# Nanobody mutations against a Mycoplasmatota single-stranded DNA-binding protein

The target is a single-stranded DNA-binding protein from Mycoplasmatota: MLNQVTLIGRLTHDPFVKTTEDGKKVSDIQIAVQRAFKNMDGLYETDFVSCSLWQGSAEIIENYCKKGSMVAIRGRLQTKRVELASNKTISVIELVGERVIHLSSTFKNAPSCPEEDA

The starting nanobody, numbered sequentially along its chain: QVQLVESGGGLVQPGGSLRLSCAASGFTLEKYHMYWVRQAPGKGPEWLSHMFAYVNDAKYTDSVKGRFTISRDNAKNTLYLQMNSLKPDDTAVYYCVAYDFMHGGRLYWGQGTQVTVSS

Backbone model:
Amino acid sequence: MLNQVTLIGRLTHDPFVKTTEDGKKVSDIQIAVQRAFKNMDGLYETDFVSCSLWQGSAEIIENYCKKGSMVAIRGRLQTKRVELASNKTISVIELVGERVIHLSSTFKNAPSCPEEDA
Amino acid sequence: QVQLVESGGGLVQPGGSLRLSCAASGFTLEKYHMYWVRQAPGKGPEWLSHMFAYVNDAKYTDSVKGRFTISRDNAKNTLYLQMNSLKPDDTAVYYCVAYDFMHGGRLYWGQGTQVTVSS
Repeated sequence: MLNQVTLIGRLTHDPFVKTTEDGKKVSDIQIAVQRAFKNMDGLYETDFVSCSLWQGSAEIIENYCKKGSMVAIRGRLQTKRVELASNKTISVIELVGERVIHLSSTFKNAPSCPEEDA
Repeated sequence: QVQLVESGGGLVQPGGSLRLSCAASGFTLEKYHMYWVRQAPGKGPEWLSHMFAYVNDAKYTDSVKGRFTISRDNAKNTLYLQMNSLKPDDTAVYYCVAYDFMHGGRLYWGQGTQVTVSS
């Protein structure tokens, strides 16, 4: 079955890696994705999308990205149950990133290119 | 150890204003999606407003848009709800809620603060 999402946007914060109780590495990021269309007030809204990166992907984003970095995320959607109140749960959708592509941040570790400002 | 403590509720006349505070301890409030939720007598919970983690962008339900303003002071680790032009229908217990959007995600609720709008 096919379950694939691709997003391009900018990190809202510097990424960091933490370790779960199982010893797995995770980085939970938030990506700002501007809508390509205007709302009723003539403004472009921004969607703030949460994404979980695991293991090697978590380490890569910490090593190569910072707040404002333009990234492409390829991943999958999955459902998760969240308890709202006593005896009440809902299903929420979360994005699990499987691959991170740096669109604007390569200068930090680029071996042959000088750093350039936009 | 994670705690959210609301304050600033009370009795106010229609048209009045109140500012609610939600002091967070045990975590850095900026890293969480933060919400204000109210529950009026005999009604289900109403999710009024939220502020996204790390950014100052916020969303409001239509019933409070233009009257209520959510804000965050990261230095004080405190969330605020400025409530203006209060109506009797705004009478409720107001809760501060933090959502940990990390893997394993959890909701943390405060104890609530009572707001009563009546003449």

All structures and outcomes here are model predictions, not experimental measurements.

## The CDR2 and CDR3 loops

Trial 1 combines Asp57→Phe in the binder's CDR2 with Met102→Gln in CDR3, and the pair is predicted to improve binding. The starting design has no reliable placement on the target, but the variant does. Phe57 rests against target Phe48, while Gln102 forms a hydrogen bond to target His13 and a backbone hydrogen bond to target Lys18. An aromatic ring plausibly suits Phe48 better than a charged side chain, and an amide offers hydrogen bonding that methionine largely lacks. Neither mutation can take sole credit, and both carry forward in the best design so far.

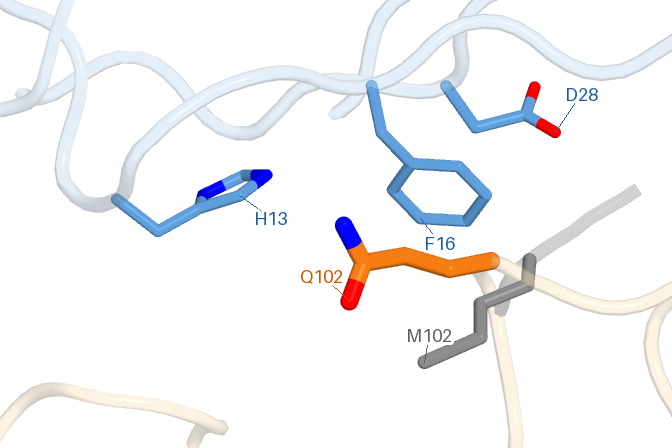
Met102→Gln near target His13, Phe16 and Asp28, with the old binder overlaid on the new pose, the old side chain gray, the new one orange and target residues blue. Here and below, any dashes link polar atoms that lie close in one sampled model; only those that persist from model to model count as bonds in the text.

Trial 2 makes Tyr54→Trp in CDR2, and the variant is expected to be a much weaker binder than the best design so far. Tyr54 lies against the target's loop residues Thr12 and His13, whereas with tryptophan the model cannot place the nanobody confidently. The larger double ring may not fit beside this loop, so tyrosine stays.

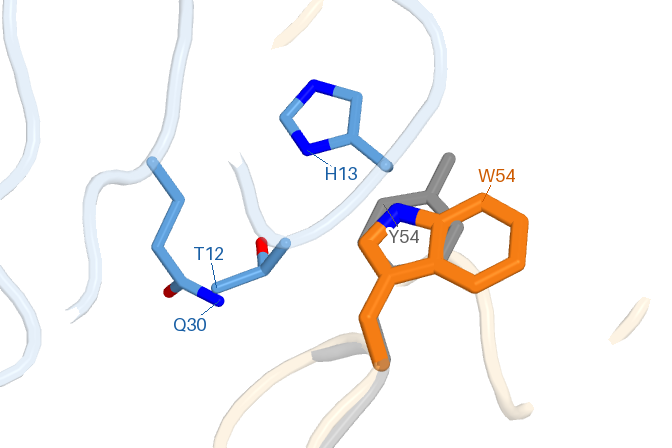
Tyr54→Trp overlaid on the earlier design's pose, with target Thr12, His13 and Gln30.

In trial 3, Val55→Ile in CDR2 and Gly104→His in CDR3 together are predicted to impair binding severely. Val55 nestles against target Thr12 and Phe48, and Gly104 only grazes target Lys18. The variant has no dependable pose and is dropped. Either added bulk at position 55 or lost glycine flexibility at 104 could be responsible.

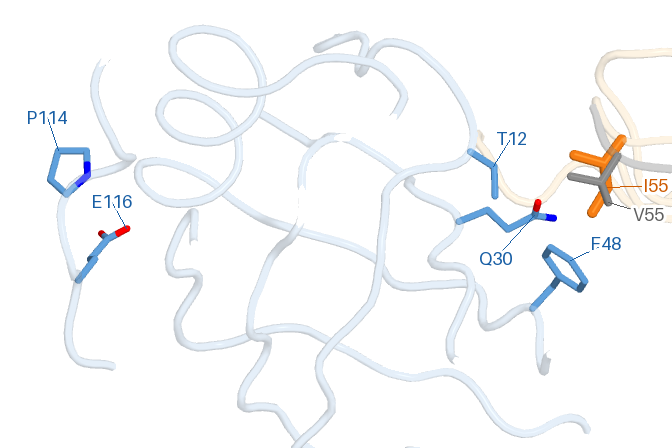
Val55→Ile with target Thr12, Gln30 and Phe48.

Trial 4 pairs Asn56→His in CDR2 with Gln102→Leu in CDR3, giving what is expected to be a far weaker binder. Asn56 has no persistent target contact, while Gln102 makes the hydrogen bonds to target His13 and Lys18. Leucine's side chain cannot hydrogen-bond, which may explain why the pose becomes uncertain, although His56 could also contribute. Neither mutation is kept.

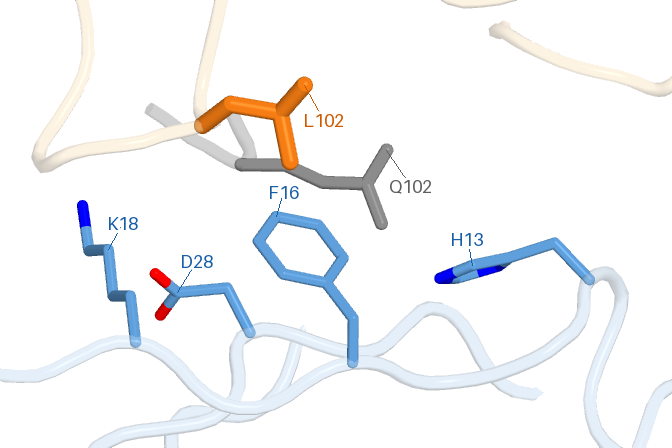
Gln102→Leu overlaid on the earlier design's pose, with target His13, Lys18 and Asp28.

## Position 101 in CDR3 and the surrounding loops

Trial 5 tests Phe101→Leu alone, which is predicted to impair binding sharply. Phe101 lies against Asp28 on a target strand, and leucine leaves the complex without a convincing arrangement. Both side chains are hydrophobic, so the flat shape and reach of the ring probably matter here. Phenylalanine remains.

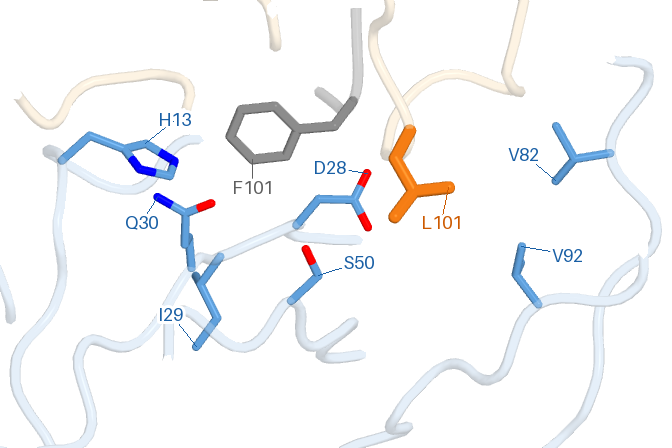
Phe101→Leu with target His13, Asp28, Ile29 and Gln30.

Trial 6 combines Tyr54→Ile with Phe101→Leu, and a much weaker binder is expected. Branched side chains replace the binder's rings against target Thr12, His13 and Asp28, and no reliable pose emerges. Because Leu101 alone has the same effect, this discarded variant says little about Ile54.

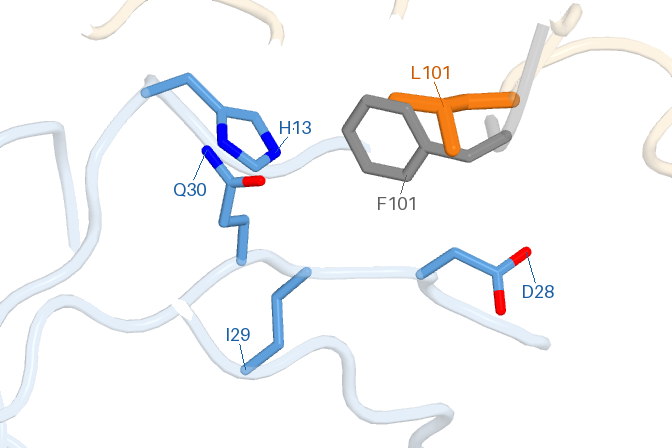
Phe101→Leu overlaid on the earlier design's pose, with target His13, Asp28, Ile29 and Gln30.

Trial 7 introduces Phe57→Tyr and Phe101→Gly, which together are predicted to impair binding greatly. The original rings contact target Phe48 and Asp28, respectively, but the variant cannot be placed with confidence and is set aside. Removing the side chain at 101 is a plausible cause, given the leucine result, though the trial does not separate the mutations.

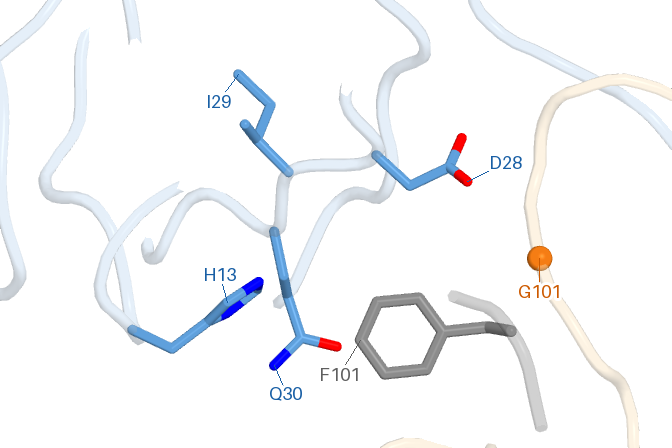
Phe101→Gly with target His13, Asp28, Ile29 and Gln30.

## The CDR1 loop

With Glu30→Tyr in trial 8, the nanobody is expected to be a far weaker binder. Its Glu30 makes no lasting contact with the target, yet tyrosine here leaves the pose unresolved. The contacts do not explain this result, and glutamate is retained.

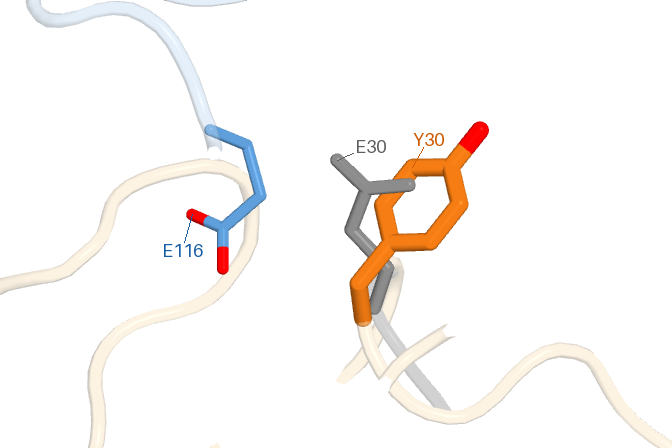
Glu30→Tyr overlaid on the earlier design's pose, with target Glu116.

## The aromatic residues of CDR2 and the middle of CDR3

Trial 9 makes Tyr54→Phe, which is predicted to improve binding. The ring still lies against target Thr12 and His13, and the contact changes appear in CDR3. Phe101 now reaches target Ile29 and Gln30, while Gln102 settles against target His13 and gives up its backbone hydrogen bond to Lys18. Removing the hydroxyl may let the loops seat more closely, consistent with the bulkier tryptophan faring poorly. Phe54 joins the best design so far.

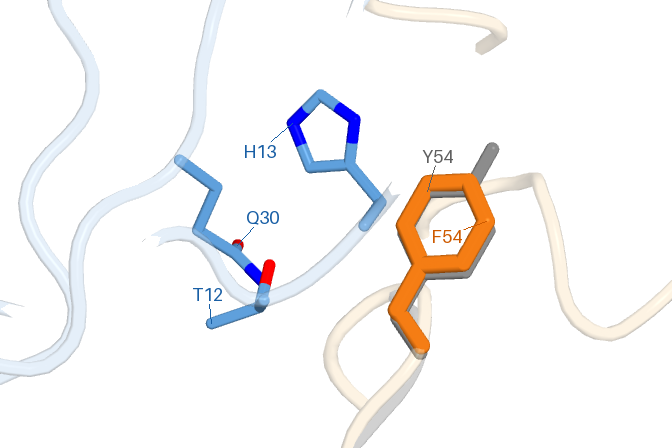
Tyr54→Phe with target Thr12, His13 and Gln30.

Trial 10 applies Phe57→Tyr alone, and the result is expected to be a weaker binder. Tyrosine preserves the contact with target Phe48. Elsewhere, binder Trp47 meets target Leu84, and Gln102 gains contact with target Phe16 but loses a hydrogen bond to the backbone of target Asp14. The added hydroxyl may nudge the interface into a less favorable arrangement, so Phe57 stays.

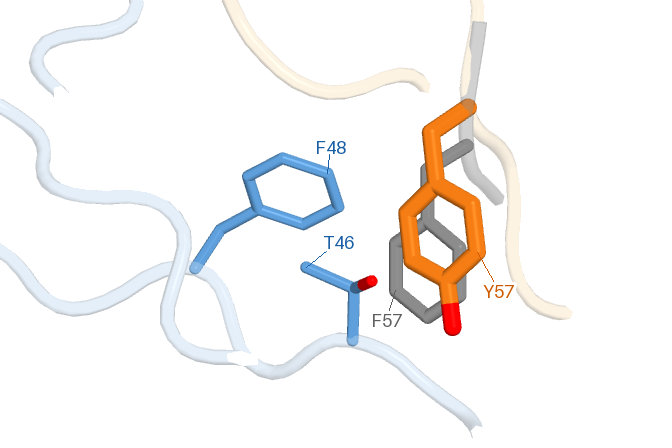
Phe57→Tyr with target Thr46 and Phe48.

In trial 11, Phe52→Asp in CDR2 is predicted to impair binding severely. Phe52 is another ring against target Phe48, and aspartate leaves no trustworthy pose. A short, charged side chain is probably a poor partner for that nonpolar surface, and the mutation is dropped.

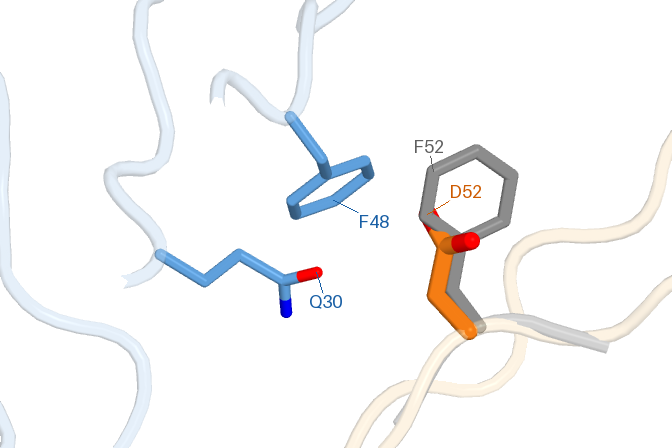
Phe52→Asp overlaid on the earlier design's pose, with target Gln30 and Phe48.

Trial 12 makes His103→Asp in CDR3, and a weaker binder is expected. His103 rests on target Phe16, whereas aspartate forms a salt bridge with target Lys18. Neighboring Gln102 regains its backbone hydrogen bond to Lys18, but loses its packing and hydrogen bond with target His13, along with its bond to the Asp14 backbone. An exposed salt bridge competes with water and may not repay those losses. Histidine is kept.

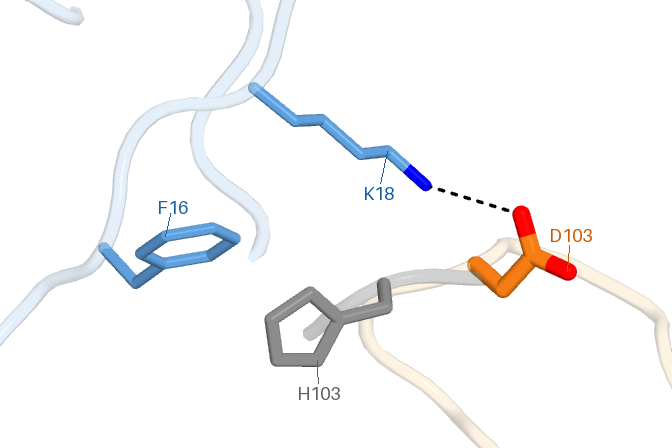
His103→Asp with target Phe16 and Lys18.

Phe54→Thr, in trial 13, is predicted to impair binding greatly. Without the ring against target Thr12 and His13, the nanobody's placement becomes uncertain. Threonine may be too small to cover this loop, just as tryptophan may be too large. Phe54 remains.

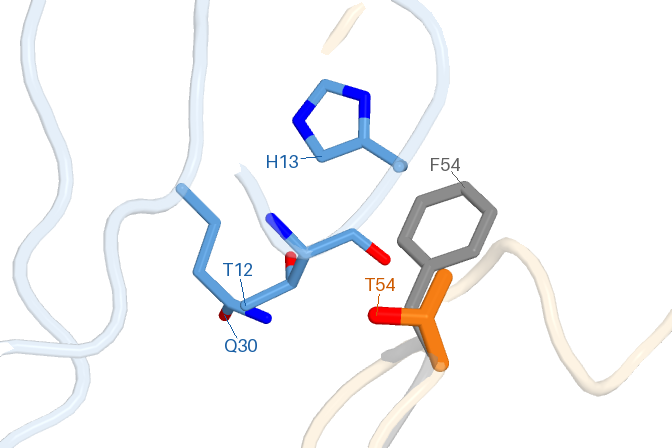
Phe54→Thr overlaid on the earlier design's pose, with target Thr12, His13 and Gln30.

Trial 14 tests Phe52→Met, which is expected to give a much weaker binder. Methionine still touches target Phe48, but binder Phe54 loses target Thr12, and Phe101 loses target His13 and Ile29. The rigid ring at 52 may brace both loops in a way a flexible chain cannot, so it is retained.

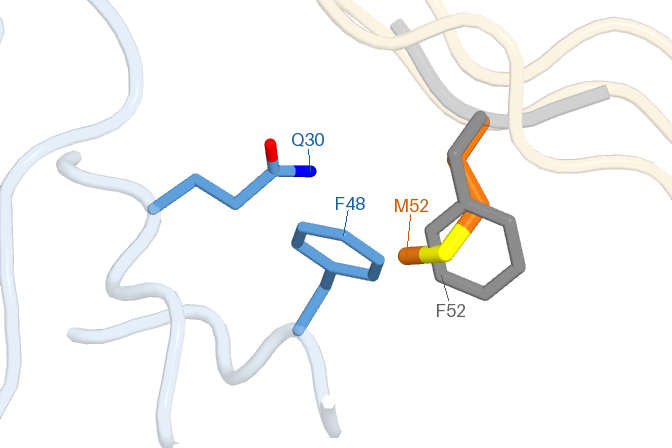
Phe52→Met with target Gln30 and Phe48.

For Phe52→Arg in trial 15, binding is predicted to be heavily impaired. Arginine replaces the ring against target Phe48, no credible pose results, and the variant is discarded. Together with aspartate and methionine, this suggests that the site needs a rigid, nonpolar side chain.

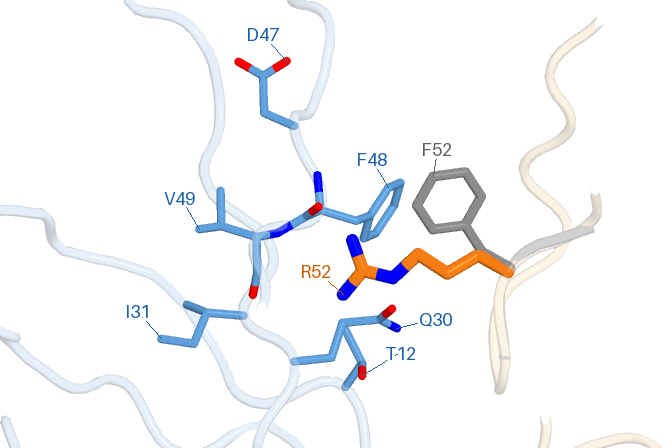
Phe52→Arg overlaid on the earlier design's pose, with target Thr12, Gln30, Asp47 and Phe48.

## The base of CDR3

Trial 16 makes Leu107→Phe, and the variant is expected to be a stronger binder. Leucine has no consistent target contact, but phenylalanine reaches Val82 and Leu84 on a target strand. The pose shifts: binder Trp47 also meets Leu84, and His103 gains contact with target Val26 and a backbone hydrogen bond to target Asp28. Phe101 loses target His13, Ile29 and Gln30. Covering the hydrophobic patch appears to outweigh those losses, and Phe107 is kept.

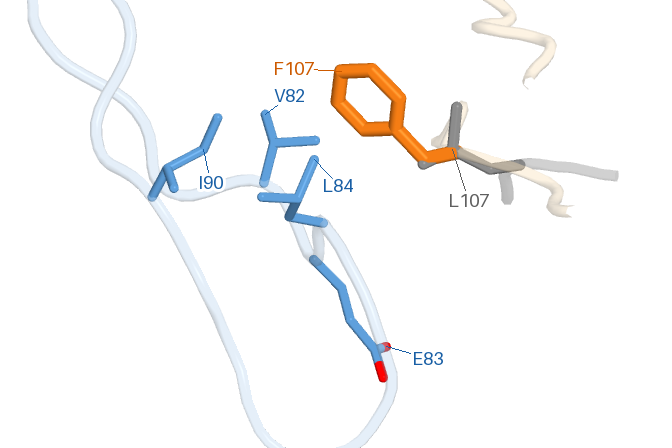
Leu107→Phe with target Val82, Glu83, Leu84 and Ile90.

## What the target wants from a binder

The best design overall carries Tyr54→Phe, Asp57→Phe, Met102→Gln and Leu107→Phe. It has a confidently modelled interface and is expected to be a far stronger binder than the starting nanobody.

Its sequence is: QVQLVESGGGLVQPGGSLRLSCAASGFTLEKYHMYWVRQAPGKGPEWLSHMFAFVNFAKYTDSVKGRFTISRDNAKNTLYLQMNSLKPDDTAVYYCVAYDFQHGGRFYWGQGTQVTVSS

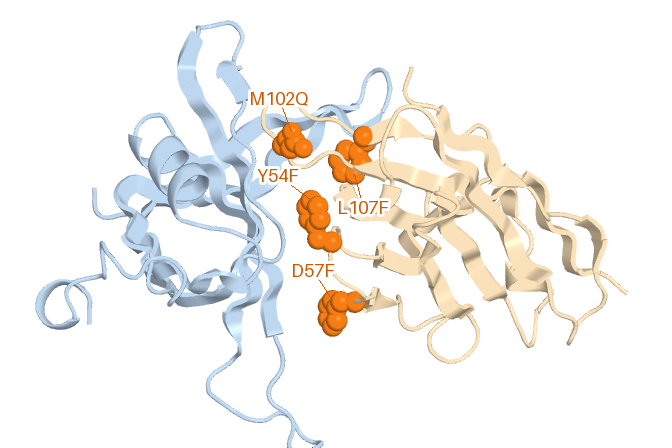
The final complex, with the target pale blue, the binder pale orange and side chains that differ from the start as orange spheres.

In CDR2, the predictions favor a nonpolar cluster. Phe52, Val55 and Phe57 gather around target Phe48, while Phe54 covers target Thr12 and His13. Binder Ala53 adds a backbone hydrogen bond to target Gln30.

In CDR3, they favor phenylalanine at 101 and histidine at 103. Phe101 and Gln102 both end up against target Asp28, although glutamine's contribution is never isolated. His103 makes backbone hydrogen bonds to target Lys18 and Asp28, and lies against target Thr20, Val26 and Trp54.

The target's Val82 and Leu84 patch appears to suit aromatic side chains. Binder Phe107 spans both, Tyr99 touches Val82, and framework Trp47 touches Leu84. Framework Trp109 hydrogen-bonds to the Leu84 backbone.

The predictions argue against charged or flexible replacements at binder position 52, much larger or smaller residues at 54, ring hydroxyls at 54 or 57, and loss of the ring at 101. They also disfavor aspartate at 103 despite its salt bridge, and tyrosine at 30 despite that position's lack of steady contact.